The target is a DUF2948 domain-containing protein from a Rhodospirillaceae bacterium.

Target sequence: MNAESSHRSLSLRAGDEEDFSVISALLQDAEAKLKDMTFLRDEDQFIVLVSRFVRENNIENVSQAGTINRVRTGLCFDGVKSVRTRDIIREKRNILLRFLSVSYVQGEVALIFRGGGAIKLKGDNMVCWFRDLDAKPDVGESGV

Starting minibinder sequence: DEEEFKTLLEYMKNNYQILKKAMTSKIPESRKRFLKRVIKSNAKDYEKRIKKLAESSSDRKKINILKKILKEMKKKLKK

In silico complex, binder last:
């Protein structure tokens, strides 16, 4: 077992409700700042950089280190025609938002945060590309 | 306390549904193993957080709800 010297980057595509429920489970307690979110209207893309806990590796090196590692992950939502916020102070670009859930219904993806607040993406045939950006977790440093 | 209870409940409901669906679906074994790894890791986290919440909360009913869900999750993970 090549546990401590190897970290397999996760790369996923989410295109339906079941896929998004898995994305939601991977993003438990994940953190993002508004300054790390960008709507590229000309490209129909909404991009979010998050710091998430690595939940999918059940390798003994995580237990040996005694901590659950974080990794920086890019979320790229394609097919996004509009982005709306609810109960989020847009001027506070450095506040830390912590994920509660990611849901998908009929032309809408909702990023719902602990304590309230949501970012709602509307569009057609939306897909989320979930890609770890860091081959090794940064211990003691935030992922932005 | 009240927000942590709501947070854990939301997390655990989602993870339990994923697990339940995976155990009854004809999906590749590699995907089933992946989902089980994710949910097992999350379940360990829930156990620690429920214990901490129990130390600071007097609402035994809510704590017992979370413990019951965790027990059911653990049962399914063994299969």
């Amino acid at each position: 077992m090549n546990a401590e010297s190897s970290h397999r980057s996760l790369s996923l595509r989410a295109g339906d409700e079941e896929d998004f429920s898995v994305i939601s489970a991977l993003l438990q307690d994940a953190e993002a700042k508004l300054k790390d979110m960008t709507f590229l209207r000309d490209e129909d893309q909404f991009i979010v950089l998050v710091s998430r806990f690595v939940r999918e590796n059940n390798i003994e090196n995580v237990s040996q280190a005694g901590t659950i590692n974080r990794v920086r992950t890019g979320l790229c939502f394609d097919g996004v025609k509009s982005v709306r916020t609810r109960d989020i102070i847009r001027e506070k670009r450095n506040i830390l938002l912590r994920f509660l859930s990611v849901s998908y219904v009929q032309g809408e993806v909702a990023l719902i945060f602990r304590g309230g607040g949501a970012i709602k993406l509307k569009g057609d045939n939306m897909v989320c590309w979930f890609r770890d950006l860091d081959a090794k977790p940064d211990v003691g440093e935030s992922g932005v | 306390d009240e927000e942590e209870f709501k947070t854990l409940l939301e997390y655990m409901k989602n993870n339990y549904q994923i697990l339940k669906k995976a155990m009854t679906s004809k999906i590749p074994e590699s995907r089933k193993r992946f989902l089980k790894r994710v949910i097992k890791s999350n379940a360990k986290d829930y156990e620690k957080r429920i214990k901490k919440l129990a130390e600071s909360s007097s609402d035994r009913k809510k704590i017992n709800i979370l413990k019951k869900i965790l027990k059911e999750m653990k049962k399914k993970l063994k299969k």

Every structure and outcome here reflects how a prediction model sees the interface, and none is a laboratory measurement.

The first step makes the change I27M in a loop of the binder, and the calculation strongly disfavors it. I27 has no consistent contact with the target, whereas methionine reaches the target's E18. Along the binder's first helix, however, E4 loses its salt bridge to target R114, N14 its hydrogen bond to the backbone of target S21, and I18 its contact with target V22. These losses may outweigh the gains. The starting design remains the incumbent, the best design so far and the one on which each change is made.

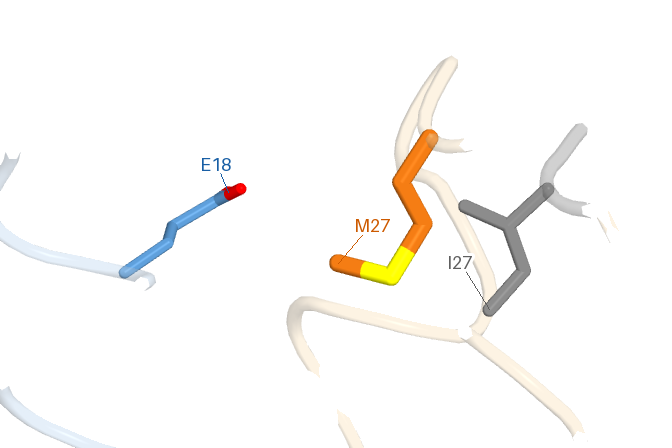
I27M beside target E18, with the old side chain in gray, the new one in orange and target residues in blue. Only one of the repeated predictions is pictured each time, with dashes for its possible hydrogen bonds; a bond that most other predictions lack is treated as absent in the text.

K44N, in the binder's second helix, comes out about level in the prediction. Neither lysine nor asparagine engages the target steadily in this comparison, which probably explains why removing the charge matters so little. A salt bridge appears elsewhere, between binder R31 and target D19, with no overall benefit. The change is not kept.

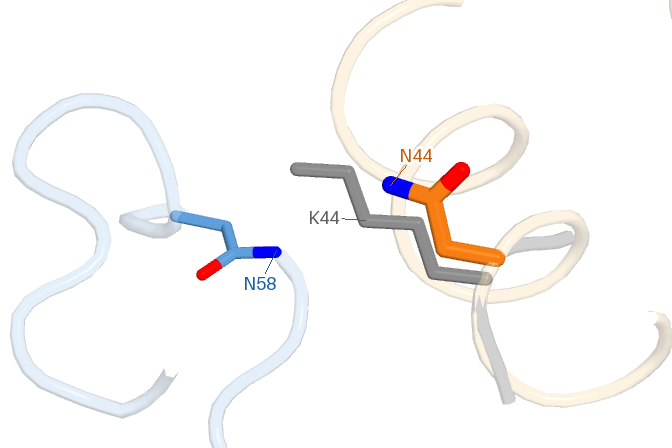
K44N shown with target N58.

The next step, T7D in the first helix, comes out far behind. Threonine rests against the target's L100 and R114 and hydrogen-bonds to the arginine. Aspartate forms a salt bridge with R114 but gives up L100, and hydrogen bonds from binder Y11, N14 and N15 are lost as well. Threonine's methyl and hydroxyl groups seem to suit this partly nonpolar, partly charged patch better than a carboxylate does. The incumbent stands.

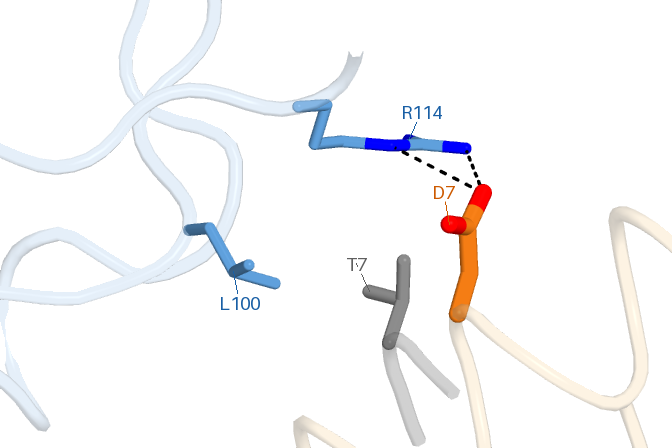
T7D with target L100 and R114.

One turn along that helix, Y11F is disfavored by the calculation. Tyrosine lies against the target's Q28, D29 and L100, while hydrogen-bonding to the D29 side chain and to the backbone of D29 and F99. Phenylalanine preserves the packing but loses these bonds. Since the two residues differ only by a hydroxyl, that group appears to help fix the ring in place, and Y11 stays.

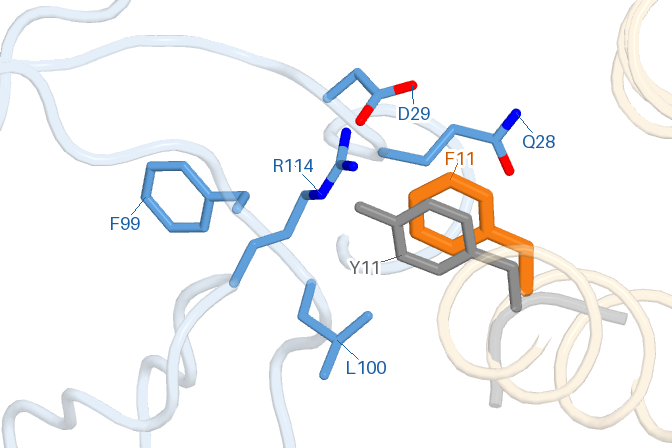
Y11F among target Q28, D29, F99, L100 and R114.

With L35M, in the second helix, the design falls behind in the prediction. Both side chains touch the target's V22, but with methionine present the neighboring binder residue F34 loses contact with target L26. Branched leucine may organize this hydrophobic cluster better than a longer, more flexible chain can. The change is dropped.

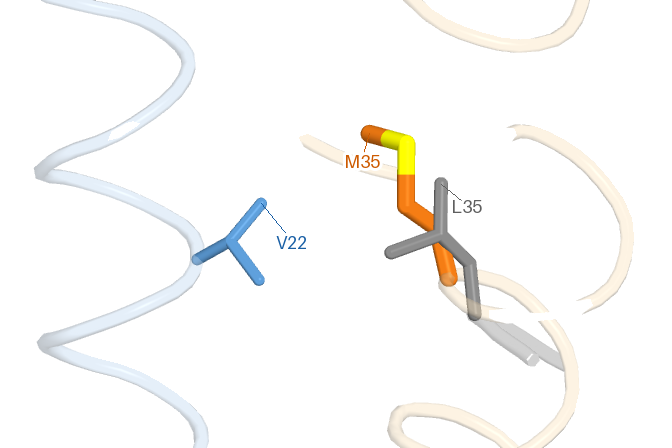
L35M next to target V22.

E10D shortens a side chain in the first helix, and the calculation disfavors it heavily. Aspartate keeps the charge and still meets the target's L100, as glutamate does. Farther away, some polar contacts form while others break: binder E3 loses the backbone of target G115, E4 loses target R114, and N14 trades the backbone of target S21 for S24. Aspartate offers less nonpolar surface and supports helices less well, which might unsettle this stretch, although the local contact alone does not explain the result. E10 is retained.

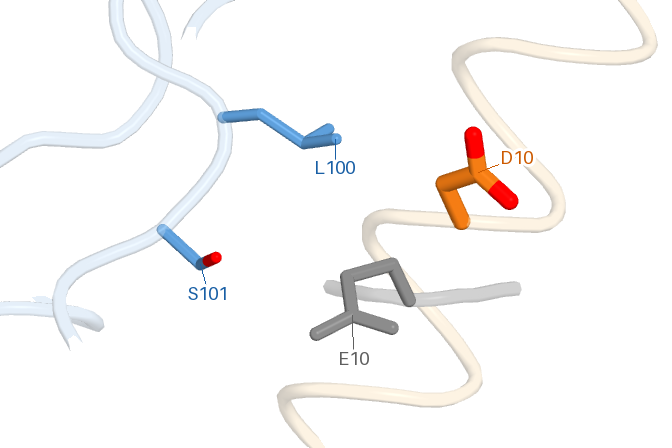
E10D with target L100 and S101.

The step to Y46F, in the second helix, comes out ahead. Tyrosine both leans on the target's Q28 and hydrogen-bonds to it, and phenylalanine keeps only the ring contact. Binder N42 also loses its bond to the backbone of target A25. The bridge from binder R31 to target D19 appears, but it also accompanied changes that did not help, so it is a weak explanation. Perhaps this hydroxyl, unlike that of Y11, does not repay the cost of leaving water. The design with F46 becomes the incumbent.

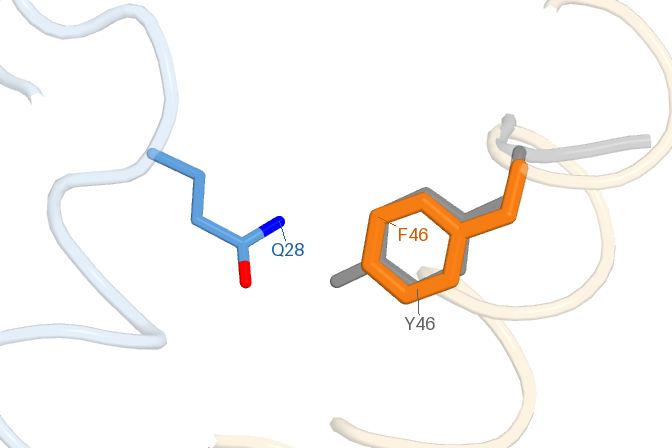
Y46F beside target Q28.

S41G, also in the second helix, is favored by the calculation. Serine sits against the target's R55, which glycine only grazes. Around it, binder N42 regains the backbone of target A25, R37 settles against target E56, and F34 exchanges E56 for target L12. Binder E4 and T7 lose their polar links to target R114. Glycine usually destabilizes a helix, but here removing the side chain may let the helix fit the target better. G41 joins F46 in the new incumbent.

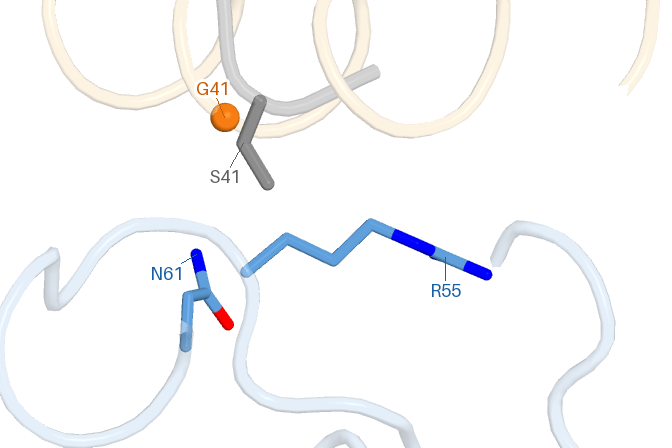
S41G with target R55 and N61.

Back in the first helix, Y11N finishes far behind in the prediction. Asparagine touches only the target's Q28, giving up tyrosine's contacts with D29 and L100 and its hydrogen bonds to D29 and F99. The binder shifts on the target, and its T7, N14 and I18 lose contacts too. Taken with Y11F, this suggests that the ring fills the site while the hydroxyl secures it, and that a small polar group can do neither job. Tyrosine stays.

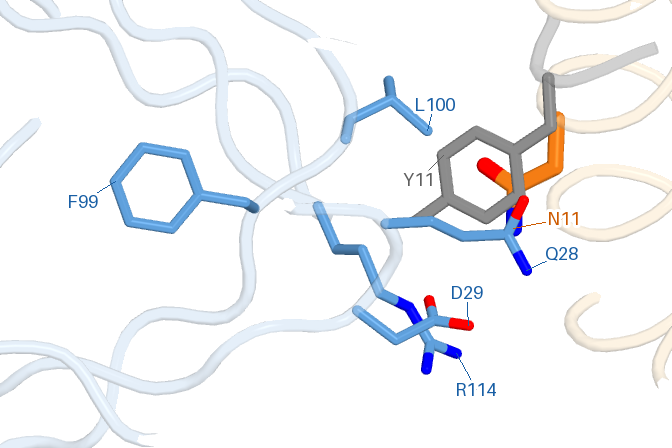
Y11N among target Q28, D29, F99, L100 and R114.

The calculation disfavors G41E by a wide margin. Glutamate might seem a natural partner for the target's R55, yet it only brushes R55, N57 and N61 and forms no salt bridge. Binder F34 moves from target L12 back to E56, and binder D45 no longer lies against R55. Glycine, serine and glutamate thus fare progressively worse, consistent with a position where bulk disturbs the fit and a new charge earns nothing. The incumbent keeps G41.

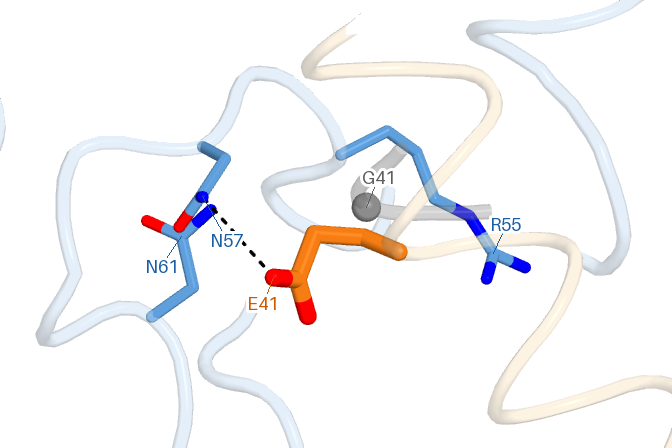
G41E with target R55, N57 and N61.

E10L leaves the prediction essentially unchanged. Leucine contacts the target's L100 just as glutamate does, while binder K21 gains a salt bridge to target E18 and binder T7 loses touch with target R114. The negative charge at position 10 therefore looks dispensable. Glutamate and leucine both favor helices and offer more nonpolar surface than aspartate, which could explain all three results. With no clear gain, E10 remains.

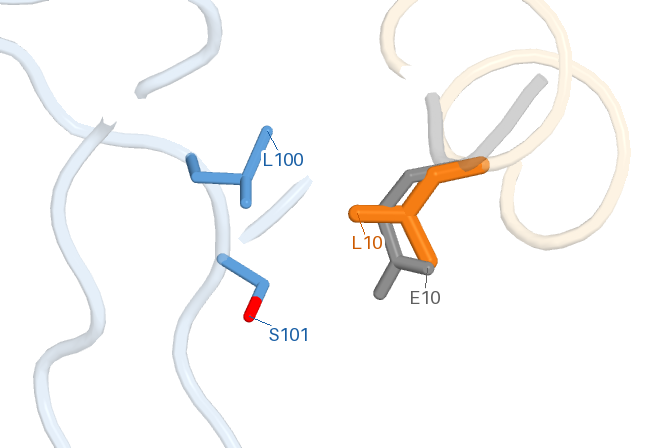
E10L with target L100 and S101.

In the second helix, F34Q comes out behind the incumbent. The phenylalanine ring nestles against L10 and L12 in a target strand, whereas glutamine makes only glancing contact with those leucines and with target A3. Binder R37 also stops lying against target E56. A flexible polar amide is probably a poor cover for this hydrophobic patch, and the change is discarded.

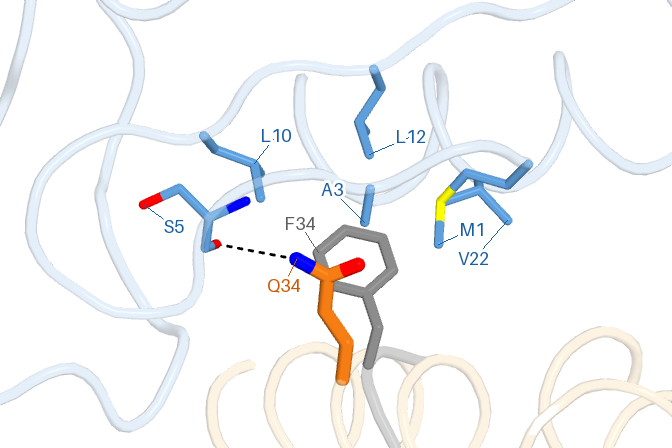
F34Q with nearby target residues, including A3, L10, L12 and V22.

N14Y, in the first helix, is sharply disfavored. Asparagine hydrogen-bonds to the backbone of S21 in a target helix. With tyrosine, the model cannot place the binder reliably, so there are no new contacts to interpret. A plausible reading is that the two helices pass too closely here to admit a large ring. N14 is kept.

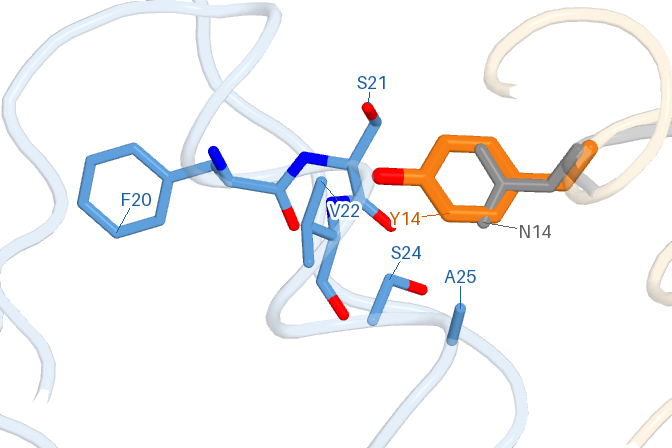
N14Y laid onto the incumbent's pose, with target F20, S21, V22, S24 and A25.

K67E reverses a charge in the binder's third helix, and the calculation neither favors nor disfavors it. Neither side chain makes a lasting contact with the target. That distance from the interface likely accounts for the indifference, and the incumbent carries on with K67.

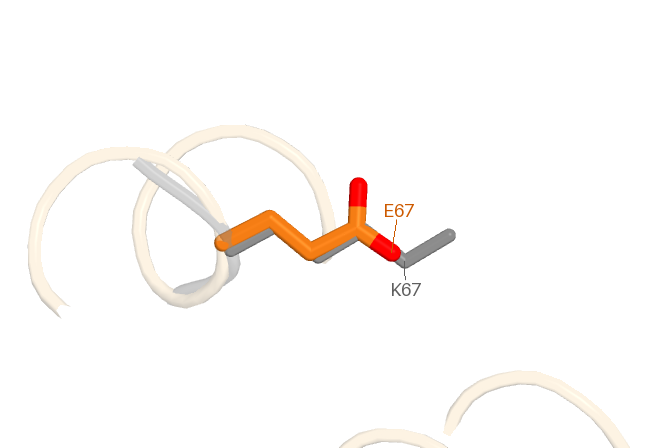
K67E, with no target residue near enough to be drawn.

For K21R, in the first helix, the prediction is close to a tie. Arginine keeps both lysine's positive charge and its contact with the target's E18, and adds a hydrogen bond to target S21. The added bond brings no evident advantage, so either long basic side chain seems to serve. The change is not adopted.

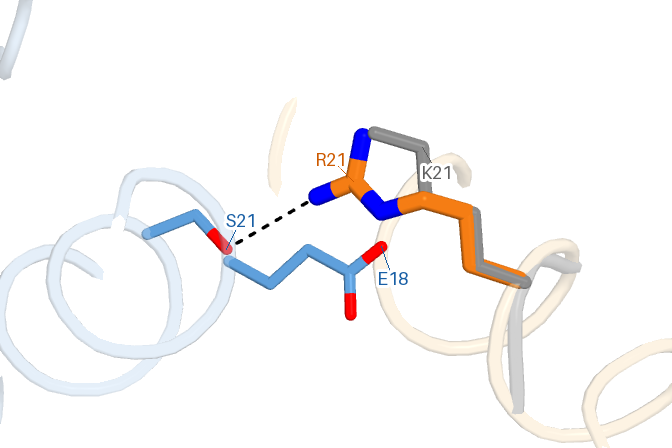
K21R with target E18 and S21.

N42Y, in the second helix, comes out a long way behind. In the incumbent, asparagine hydrogen-bonds to the target's Q28 and to the backbone of its A25. The tyrosine variant yields no trustworthy arrangement of the complex. As at position 14, the likely cause is that a compact amide fits close against the target helix where a bulky ring cannot. The incumbent is unchanged.

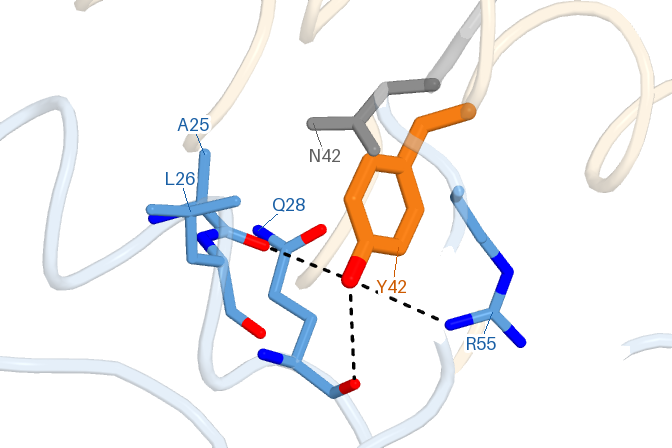
N42Y with target A25, L26, Q28 and R55.

The best design overall carries Y46F and S41G. The calculation favors it strongly over the starting design and predicts its interface with confidence.

Final minibinder sequence: DEEEFKTLLEYMKNNYQILKKAMTSKIPESRKRFLKRVIKGNAKDFEKRIKKLAESSSDRKKINILKKILKEMKKKLKK

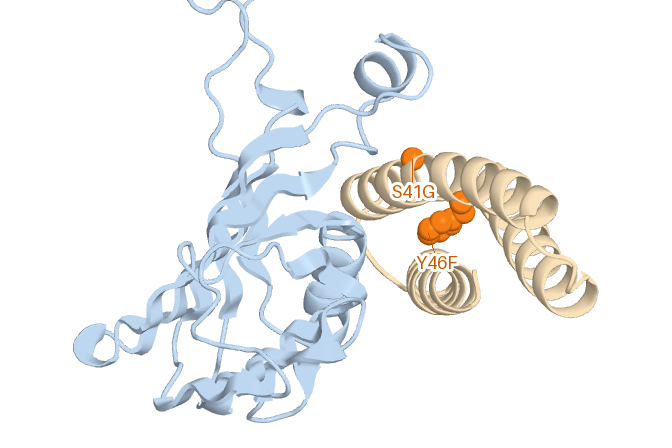
The whole final complex, with the target in pale blue, the binder in pale orange and the side chains changed by S41G and Y46F as orange spheres.

For this target, the predictions favor a binder whose first two helices combine hydrophobic packing with well-placed hydrogen bonds. In the first helix, they favor tyrosine at position 11, with its ring against target Q28, D29 and L100 and with hydrogen bonds to D29 and F99. Threonine at 7 and either glutamate or leucine at 10 complete the contact with L100. Compact asparagines at binder positions 14 and 42 reach the target backbone at S21 and A25. In the second helix, the preferred residues are phenylalanine at 34 for target L10 and L12, leucine at 35 for target V22, glycine at 41 opposite target R55, and phenylalanine at 46 against target Q28.

The same predictions argue against tyrosine at binder positions 14 and 42, aspartate at 7 and 10, glutamate at 41, glutamine at 34, methionine at 27 and 35, and removing the hydroxyl or ring of Y11. They tolerate the changes tried at 21, 44 and 67. A new salt bridge or hydrogen bond is not enough by itself, and the calculation tends to favor side chains whose size and polarity leave the neighboring contacts well seated.